# Editing a minibinder against a GFA family protein

A phenylalanine set in a proline-rich loop marked the site on the target, a GFA family protein from a Gammaproteobacteria bacterium. A leucine and nearby prolines joined it in a nonpolar patch, while another part of the site was rich in arginine.

Target sequence: MPFTGGCLCGRLRYEIDRRHLNAMHCHCGMGRKAHGTPFSPHLGVRPHQFRWRRRDAEPQAYESSPDAYREFCPRCGTHLLVHGQSGDDTLAIPAGTLDGDPDVTILGHMYVRERVSWCTLEDDLPRYDEWPPGFGPTATGGPEPPHDPH

Starting sequence of the 90-residue minibinder: GKEELREKFKEQIREGKALQFDLENEEDIEKLEILIEVLEEEGIKNLADKPDFTYIVVRKKDGEPFLFSLNDMDPEEILEELKKALEEAQ

The predicted pose of the binder on its target:
């Protein structure tokens, strides 16, 4: 069965067609402001693995950097997607919007250079100052866009 | 056994489950050796030819951990870096 999730008010609902979910904790400053958290786990999925099951409100997009968009529910404010970074065909989904408590494998932490000091990290997962190798806008050799991690 | 582990690795890669190795752990060093054999024998592109995200996470005793995307990185670079990490751990 697919994984499911949605916004706080229930007007936007999605499914993810994968057998396993992997996520990265992102500590970047933009993500901290967007989510109101010291860091945020984000799932990475391909567009063909994601679909809306309910769209009773139109997701609104904020262009947080050139060609980088953060989509949220206009009624309740829940952020649901980050996408549009050049050279990256990944949809990033805040893992906190998942229904229930499905198994999610946390791969590590990225943008720890921007982490806050008042939230102690307790795990021994890999930590990267910026993007891990093979992630982000330069992974495929495309143009160098502005940073907009999750 | 070794054959059972090899089949498990192939299944995990096809399912998009991240493979994690801690090279301070001797058992994980042995498992990584077996994974490298599987990747060489099968071909990374053959195993990860779906448009999915499949990752390998390697934590090293000394140095920065590595995270590899089997779908988005050069297979020869992946194998070279995995073999280098293994050699440094032994």
């Amino acid at each position: 069965m697919p994984f499911t999730g949605g916004c706080l008010c229930g007007r936007l609902r999605y499914e993810i067609d994968r057998r396993h979910l992997n996520a990265m904790h992102c500590h970047c400053g933009m993500g901290r402001k967007a989510h109101g958290t010291p860091f945020s786990p984000h799932l990475g999925v391909r567009p063909h693995q994601f679909r809306w099951r309910r769209r009773d409100a139109e997701p609104q997009a904020y262009e947080s950097s050139p060609d980088a968009y953060r989509e949220f529910c206009p009624r309740c404010g829940t952020h649901l997607l980050v996408h549009g970074q050049s050279g990256d065909d990944t949809l990033a989904i805040p893992a906190g919007t998942l229904d229930g408590d499905p198994d999610v494998t946390i791969l590590g932490h990225m943008y720890v250079r921007e982490r806050v000091s008042w939230c102690t990290l307790e795990d021994d997962l890999p930590r990267y100052d910026e993007w891990p190798p093979g992630f982000g806008p330069t992974a495929t050799g495309g143009p160098e866009p502005p940073h907009d991690p999750h | 056994g070794k054959e059972e582990l090899r089949e498990k690795f192939k299944e995990q890669i096809r399912e998009g489950k991240a493979l994690q190795f801690d090279l301070e752990n001797e058992e994980d060093i042995e498992k990584l050796e077996i994974l490298i054999e599987v990747l060489e024998e099968e071909g990374i592109k053959n195993l990860a030819d779906k448009p999915d995200f499949t990752y390998i996470v390697v934590r090293k005793k000394d140095g920065e951990p590595f995270l590899f995307s089997l779908n988005d990185m050069d297979p020869e670079e992946i194998l070279e870096e995995l073999k280098k990490a293994l050699e440094e751990a032994q």

All structures and effects on binding described here were computed, and none was tested by experiment. Each round edited the template, meaning the best design up to that point, and edits were carried forward only when they improved on it.

## Round 1: Phe53→Asp, Tyr55→Leu, Val57→Tyr and Leu67→Met

Binder Phe53 had rested against target Gly44, Val45, Arg46 and Thr90, with a backbone hydrogen bond to Arg18. The binder's strand residues Tyr55, Val57 and Leu67 had converged on target Leu107. With all four replaced, the design was a poorer predicted binder. It could not be placed reliably on the target. Disrupted nonpolar packing was a plausible cause, though no single edit could be blamed.

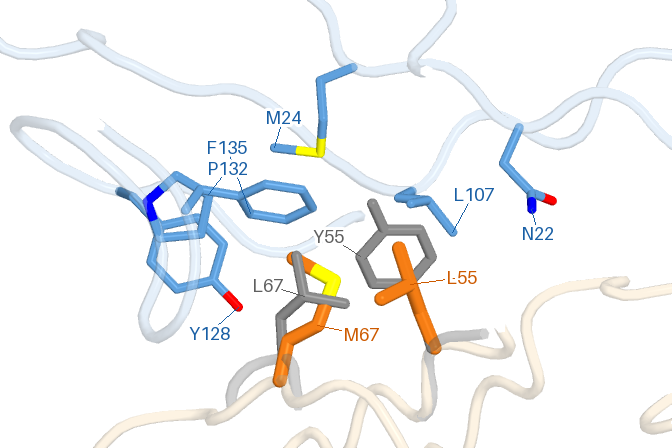
Leu67→Met and Tyr55→Leu near target Asn22, Leu107 and Phe135, with old side chains in gray, new ones in orange and target residues in blue. In every panel, a dashed line is a polar contact in that particular model; only those that persist from model to model count as bonds in the text.

## Round 2: Ala18→Gln and Asp52→Tyr

Two binder loop residues were enlarged: Ala18, which had grazed target Asn22, Thr105 and Leu107, and Asp52, which had hydrogen-bonded to target Gln49. The pair was predicted to weaken binding greatly, and no dependable binding mode emerged. Crowding at position 18 or loss of the aspartate's hydrogen bond could have been responsible.

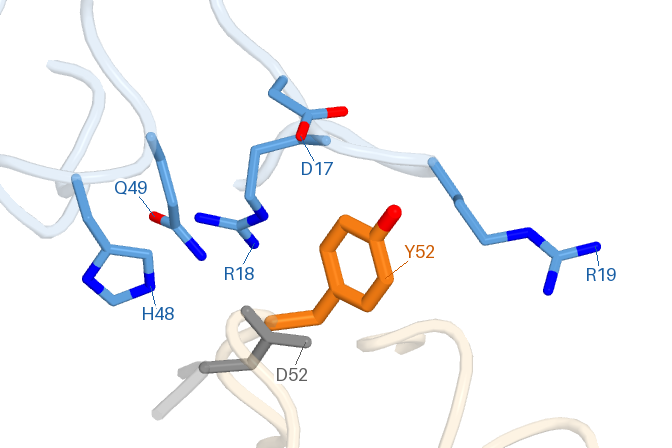
Asp52→Tyr beside target Arg18, His48 and Gln49.

## Round 3: Gly16→Ser, Phe53→Leu, Leu67→Val and Asp72→Asn

Binder Gly16 had made backbone hydrogen bonds to target Arg18 and Asn22, and Phe53 had covered target Gly44 through Arg46. Leu67 had lain against target Leu107, Pro132 and Phe135, while Asp72 had formed a salt bridge with target Arg46. Together the edits gave a better predicted binder, which became the template.

Ser16 retained the backbone bonds, and Leu53 made only glancing contact. Val67 met target Pro126, Tyr128 and Phe135, preserving a backbone hydrogen bond to Tyr128. Asn72 traded the salt bridge for a hydrogen bond to the backbone of target Gly134, a suitable partner for a neutral amide. This round alone could not apportion the gain.

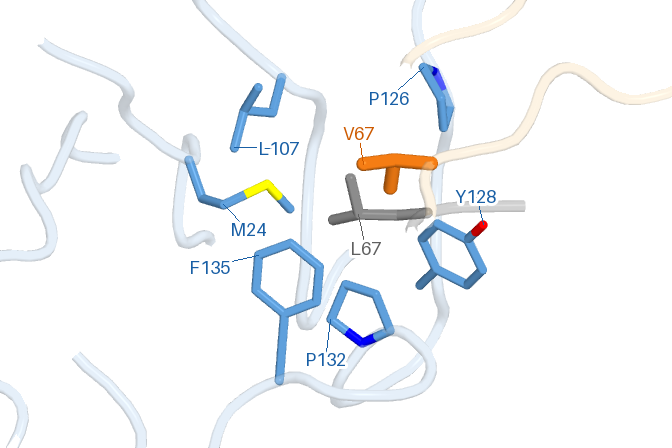
Leu67→Val among target Leu107, Pro126, Tyr128 and Phe135.

## Round 4: Val67→Leu

Binder Val67, seated against target Pro126, Tyr128 and Phe135, was returned to leucine. The reversal was predicted to weaken binding. Leucine kept those partners and also reached target Met24 and Leu107, so extra contact did not mean a better fit. Valine's β-branched shape may have suited the strand better, and it probably contributed to the previous round's gain.

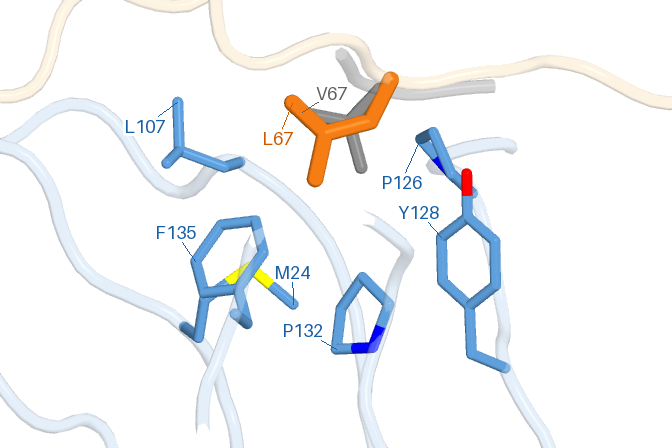
Val67→Leu with target Met24, Leu107, Tyr128 and Phe135.

## Round 5: Asn72→Ser

Serine replaced binder Asn72, which had hydrogen-bonded to the backbone of target Gly134 and touched Ala139. Predicted binding was essentially unchanged, and the template kept asparagine. Serine preserved the hydrogen bond without reaching Ala139, suggesting that the alanine contact mattered little.

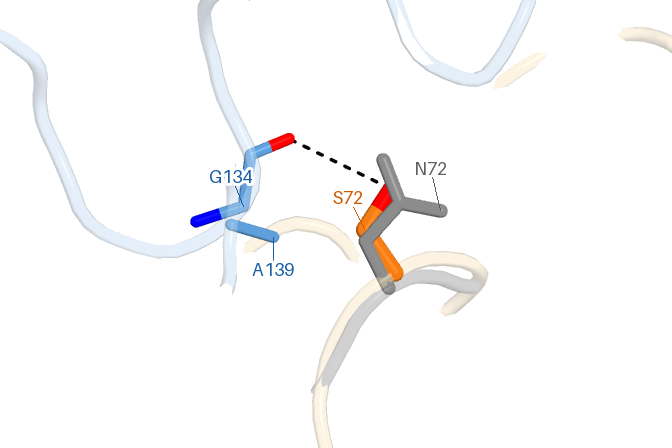
Asn72→Ser next to target Gly134 and Ala139.

## Round 6: Val57→Phe

Val57, on the binder's second strand, had nestled against target Leu107 and Pro126. Phenylalanine there made a far poorer predicted binder, with no trustworthy placement on the target. Both side chains are nonpolar, so the likelier problem was a ring too bulky for the space.

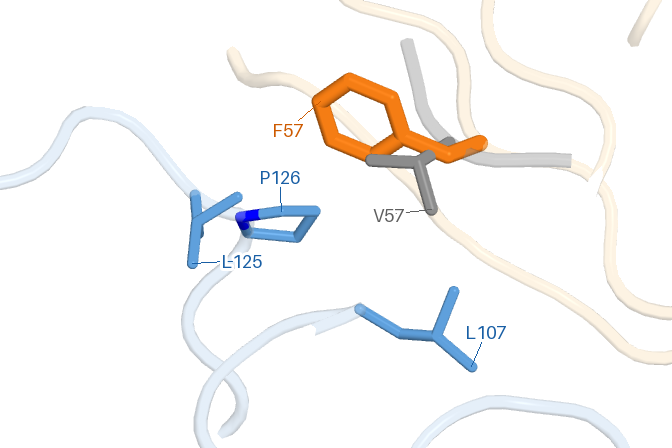
Val57→Phe facing target Leu107, Leu125 and Pro126.

## Round 7: Arg59→His

In the template, binder Arg59 lay along target Asp124 and Leu125 and formed a salt bridge with the aspartate. Substituting histidine was predicted to weaken binding. His59 still touched Asp124, but the bridge disappeared, probably because histidine is shorter and mostly uncharged. Elsewhere, binder Pro65 lost contact with target Leu125, and binder Ser69 reached target Gly134.

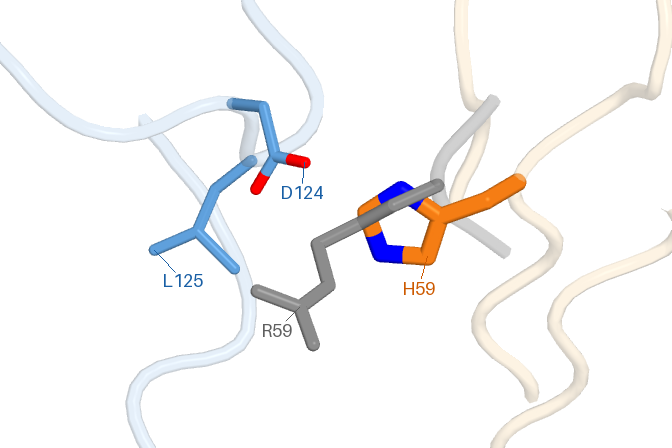
Arg59→His alongside target Asp124 and Leu125.

## Round 8: Tyr55→Val

Binder Tyr55 had spanned target Asn22, Leu107 and Phe135. Shortening it to valine produced a much poorer predicted binder, whose position on the target was uncertain. Valine presumably lacked the reach and broad ring face needed to link those residues.

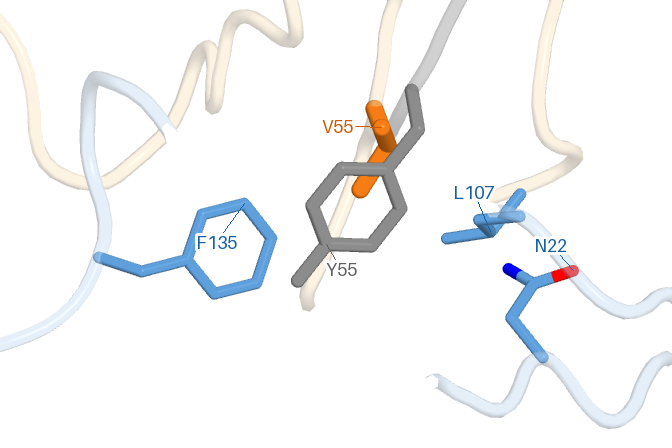
Tyr55→Val amid target Asn22, Leu107 and Phe135.

## Round 9: Tyr55→Leu and Val57→Glu

These neighbors on the binder's strand had shared target Leu107, with Tyr55 also meeting target Asn22 and Phe135, and Val57 meeting target Pro126. Changing both was predicted to weaken binding sharply. The modeled complex was too uncertain to interpret, but losing the ring and putting a charge against a nonpolar patch could each have hurt.

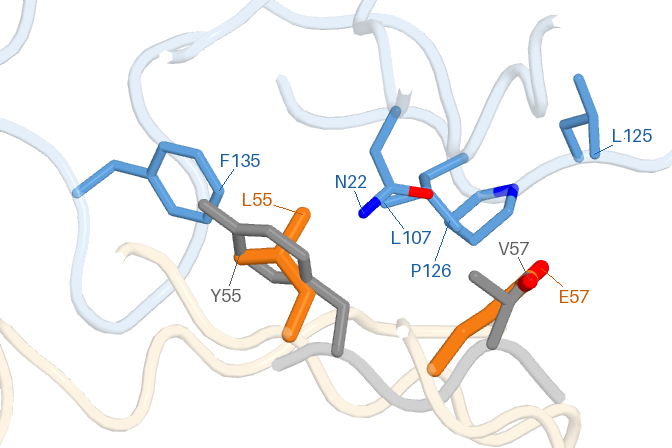
Tyr55→Leu and Val57→Glu opposite target Leu107, Pro126 and Phe135.

## Round 10: Glu15→Asp

Glu15, in the binder's first helix, had leaned on target Arg19 and formed a salt bridge with it. Aspartate left predicted binding about where it was and was not adopted. Both interactions survived, perhaps because the flexible arginine could accommodate a shorter acid.

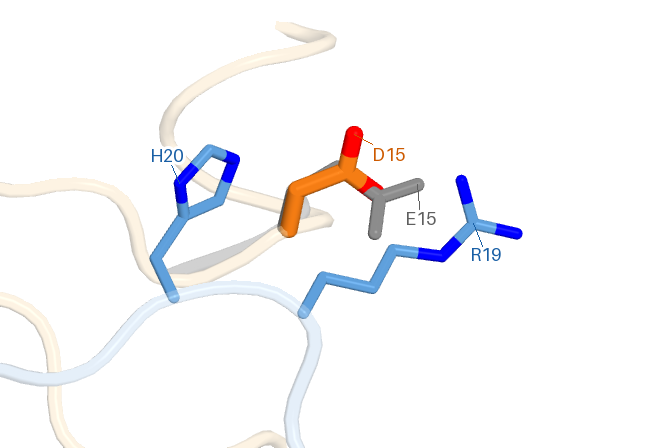
Glu15→Asp near target Arg19 and His20.

## Round 11: Ala18→Ile, Asp52→Asn, Arg59→Tyr and Phe66→Tyr

Binder Asp52 had hydrogen-bonded to target Gln49, and Arg59 had paired with target Asp124. Ala18 had only skimmed the target near Thr105, as had Phe66 near Pro126 and Tyr128. The combination was a far poorer predicted binder and had no well-defined placement. Added bulk at position 18 and removal of the charge at 59 were both suspects, but their effects could not be separated.

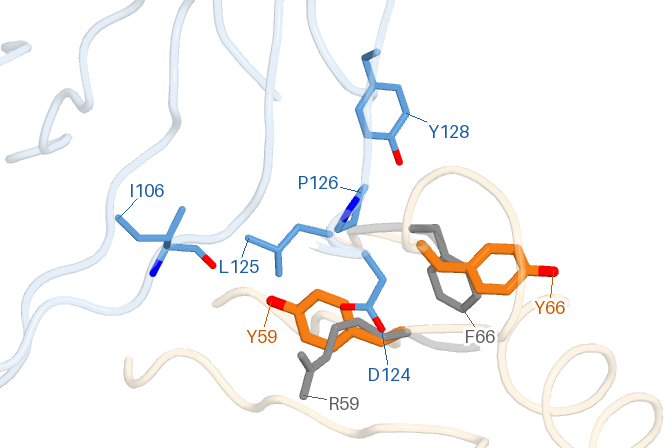
Arg59→Tyr and Phe66→Tyr, overlaid on the template's pose, near target Asp124, Pro126 and Tyr128.

## Round 12: Glu15→Trp, Pro51→Asp, Asp52→Ser and Pro65→Leu

Binder Glu15 and Asp52 had made polar contacts with target Arg19 and Gln49, respectively. Pro51 had brushed target Arg46 and His48, and Pro65 had sat against target Leu125 and Pro126. These edits were predicted to weaken binding severely. No reliable contacts could be read, and with changes scattered across the interface, the cause remained open.

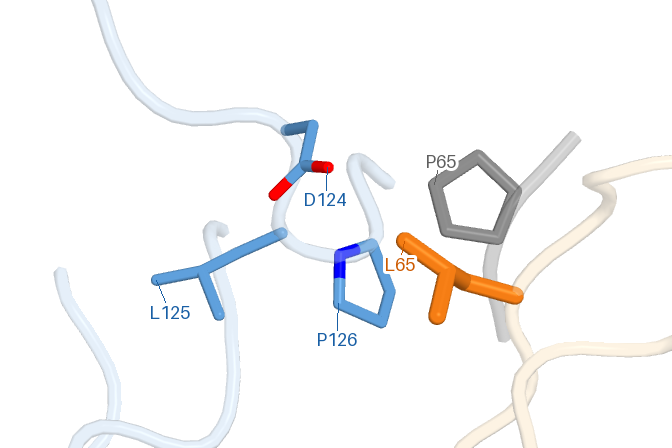
Pro65→Leu beside target Asp124, Leu125 and Pro126.

## Round 13: Ala18→Glu

Binder Ala18, in light contact with target Asn22, Thr105 and Leu107, was changed alone to glutamate. The result was a much poorer predicted binder without a convincing binding mode. Glutamine and isoleucine here had also accompanied large losses, although alongside other edits. Limited room would fit all three cases, and glutamate's charge may have added to the cost.

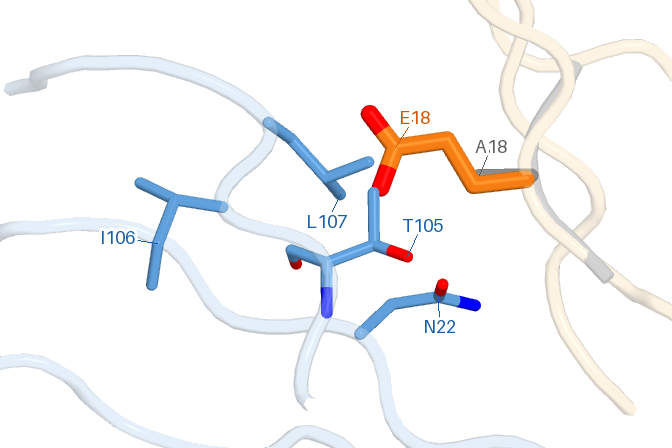
Ala18→Glu, overlaid on the template's pose, with target Asn22, Thr105 and Leu107.

## Round 14: Met73→Phe

The binder's loop residue Met73 had rested on target Pro133. With phenylalanine, the design was a poorer predicted binder. The ring still met Pro133, and binder Asp52 gained a salt bridge to target Arg18, but binder Asn72 lost its hydrogen bond to target Gly134. The stiffer side chain may have displaced its neighbor in the loop.

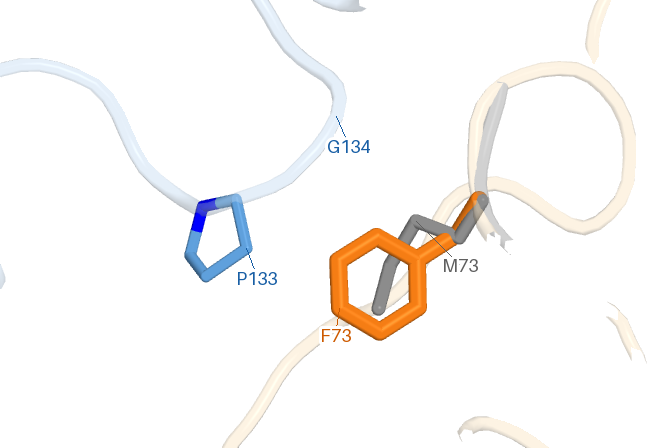
Met73→Phe next to target Pro133 and Gly134.

## Round 15: Pro65→Ala

Pro65, on the binder's third strand, had contacted target Leu125 and Pro126. Alanine was predicted to strengthen binding and entered the template.

Ala65 touched only Pro126. Binder Val67 lost its contact with that proline, while binder Leu53 settled against target Arg46. These shifts did not clearly explain the gain. Proline restricts the backbone and lacks an amide hydrogen, so alanine may have allowed a more regular strand.

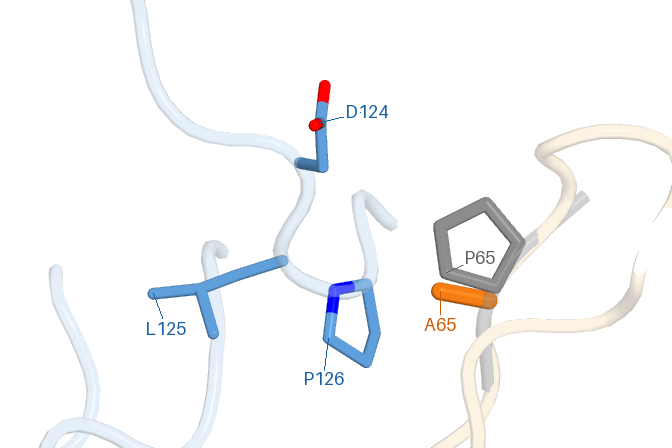
Pro65→Ala facing target Asp124, Leu125 and Pro126.

## Round 16: Arg59→Lys

In the updated template, binder Arg59 touched target Asp124 without forming a salt bridge. Lysine made no appreciable difference to predicted binding, so arginine stayed. Lys59 did form the bridge, which suggested, together with the histidine result, that a long, positive side chain mattered more than one exact pairing geometry.

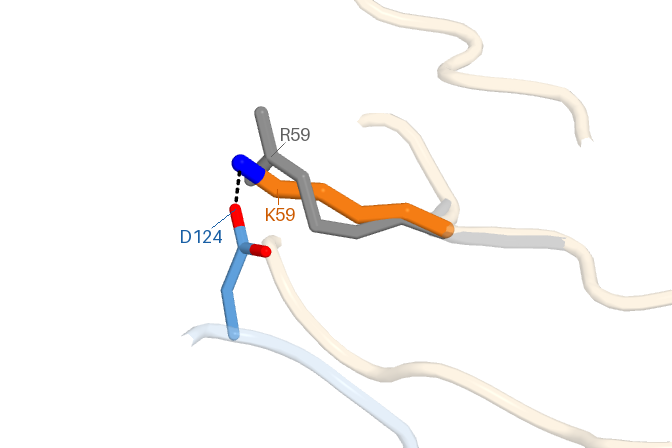
Arg59→Lys with target Asp124.

## Round 17: Val57→Phe and Ala65→Met

Binder Val57 and Ala65 had both contacted target Pro126, with the valine also against Leu107. Enlarging both gave a far poorer predicted binder that could not be positioned with any certainty. Val57→Phe alone had caused a large loss on an earlier template, so this round said little about methionine.

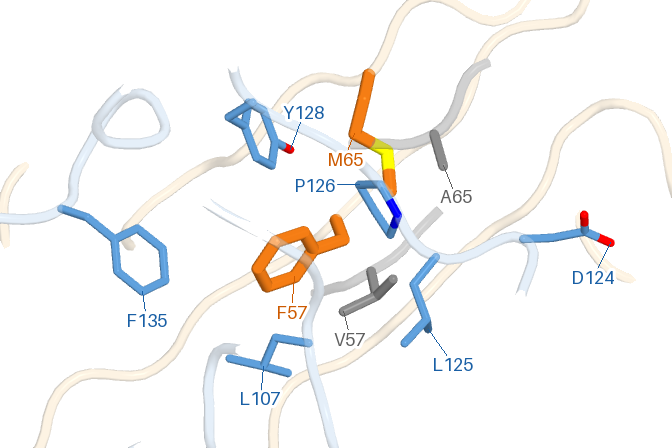
Val57→Phe and Ala65→Met around target Leu107, Leu125 and Pro126.

## Round 18: Ser16→Gly and Pro51→Asp

By this stage, binder Ser16 had a backbone hydrogen bond only to target Asn22. Pro51 had one to target Arg46 and lay against His48. The two edits were predicted to strengthen binding, and both were carried forward.

Gly16 recovered the backbone bond to target Arg18. Asp51 formed a salt bridge with target Arg46 and a backbone hydrogen bond to Gln49, while staying against His48. Binder Asp52 also paired with target Arg18, and Val67 regained target Pro126. Adjacent acids plausibly suited this arginine-rich surface, but neither edit was tested alone.

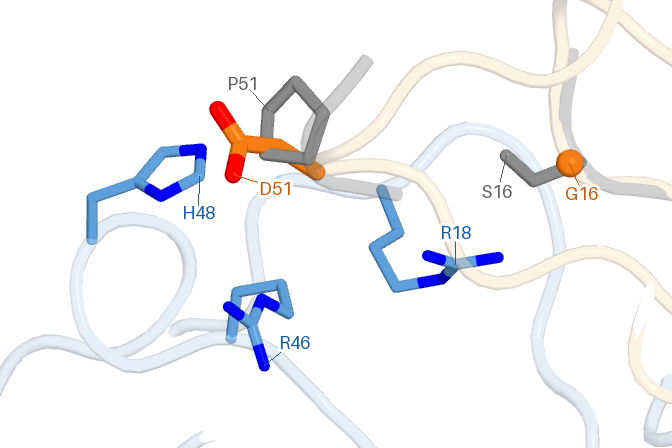
Pro51→Asp and Ser16→Gly near target Arg18, Arg46 and His48.

## Round 19: Leu53→Asp, Tyr55→Glu, Asn72→Asp and Met73→Glu

Binder Leu53 had lain against target Gly44, Arg46 and Thr90, and Tyr55 against target Asn22, Leu107 and Phe135. Asn72 had hydrogen-bonded to target Asp88 and Gly134, and Met73 had touched target Pro133. Making all four acidic was predicted to weaken binding greatly.

Asp53 gained a salt bridge to target Arg46, and Glu55 hydrogen-bonded to target Asn22, but Asp72 and Glu73 largely let go of the target. Binder Glu15 and Asp52 also lost their salt bridges. The new polar contacts apparently could not offset these losses and the cost of a charge beside target Leu107 and Phe135.

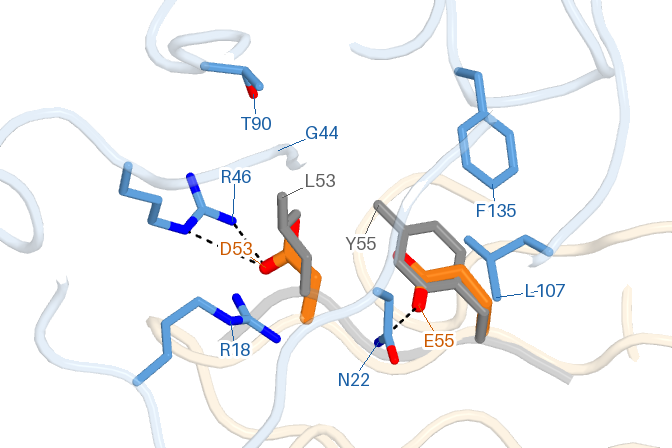
Leu53→Asp and Tyr55→Glu among target Asn22, Arg46, Leu107 and Phe135.

## The final design

The template from round 18 was the best overall, a far better predicted binder than the starting design, with a confidently modeled interface. It carried Pro51→Asp, Phe53→Leu, Pro65→Ala, Leu67→Val and Asp72→Asn, while position 16 had returned to its original glycine.

Final sequence: GKEELREKFKEQIREGKALQFDLENEEDIEKLEILIEVLEEEGIKNLADKDDLTYIVVRKKDGEAFVFSLNNMDPEEILEELKKALEEAQ

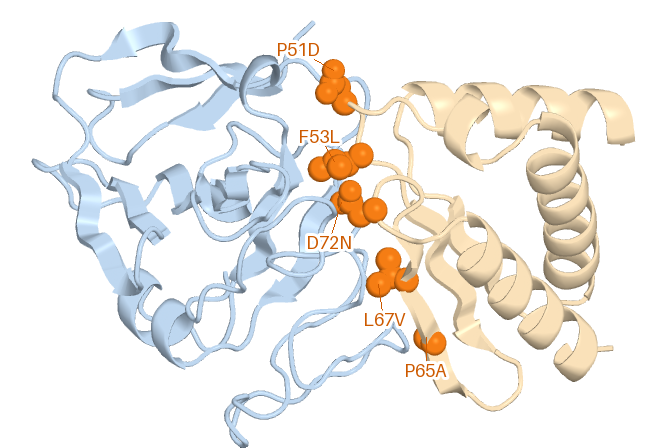
The whole final complex, with the target in pale blue, the binder in pale orange and side chains that differ from the start as orange spheres.

## What the predictions favored

At the center, the predictions favored closely fitted side chains against target Leu107, Pro126 and Phe135: tyrosine at binder position 55, valines at 57 and 67, and alanine over proline at 65. Position 18 appeared to need a small residue despite its light contact.

Around that center, they favored complementary charge, with acids at binder positions 15, 51 and 52 facing target Arg19, Arg46 and Arg18, and arginine or lysine at 59 facing target Asp124. Binder Gly16, Leu53 and Val67 supplied backbone hydrogen bonds. Along target Pro133 and Gly134, asparagine or serine served at binder position 72, and methionine was preferred to phenylalanine at 73.

The predictions argued against adding bulk at binder positions 18, 57 or 67, removing the ring at 55, and introducing acids wholesale where nonpolar side chains had fitted.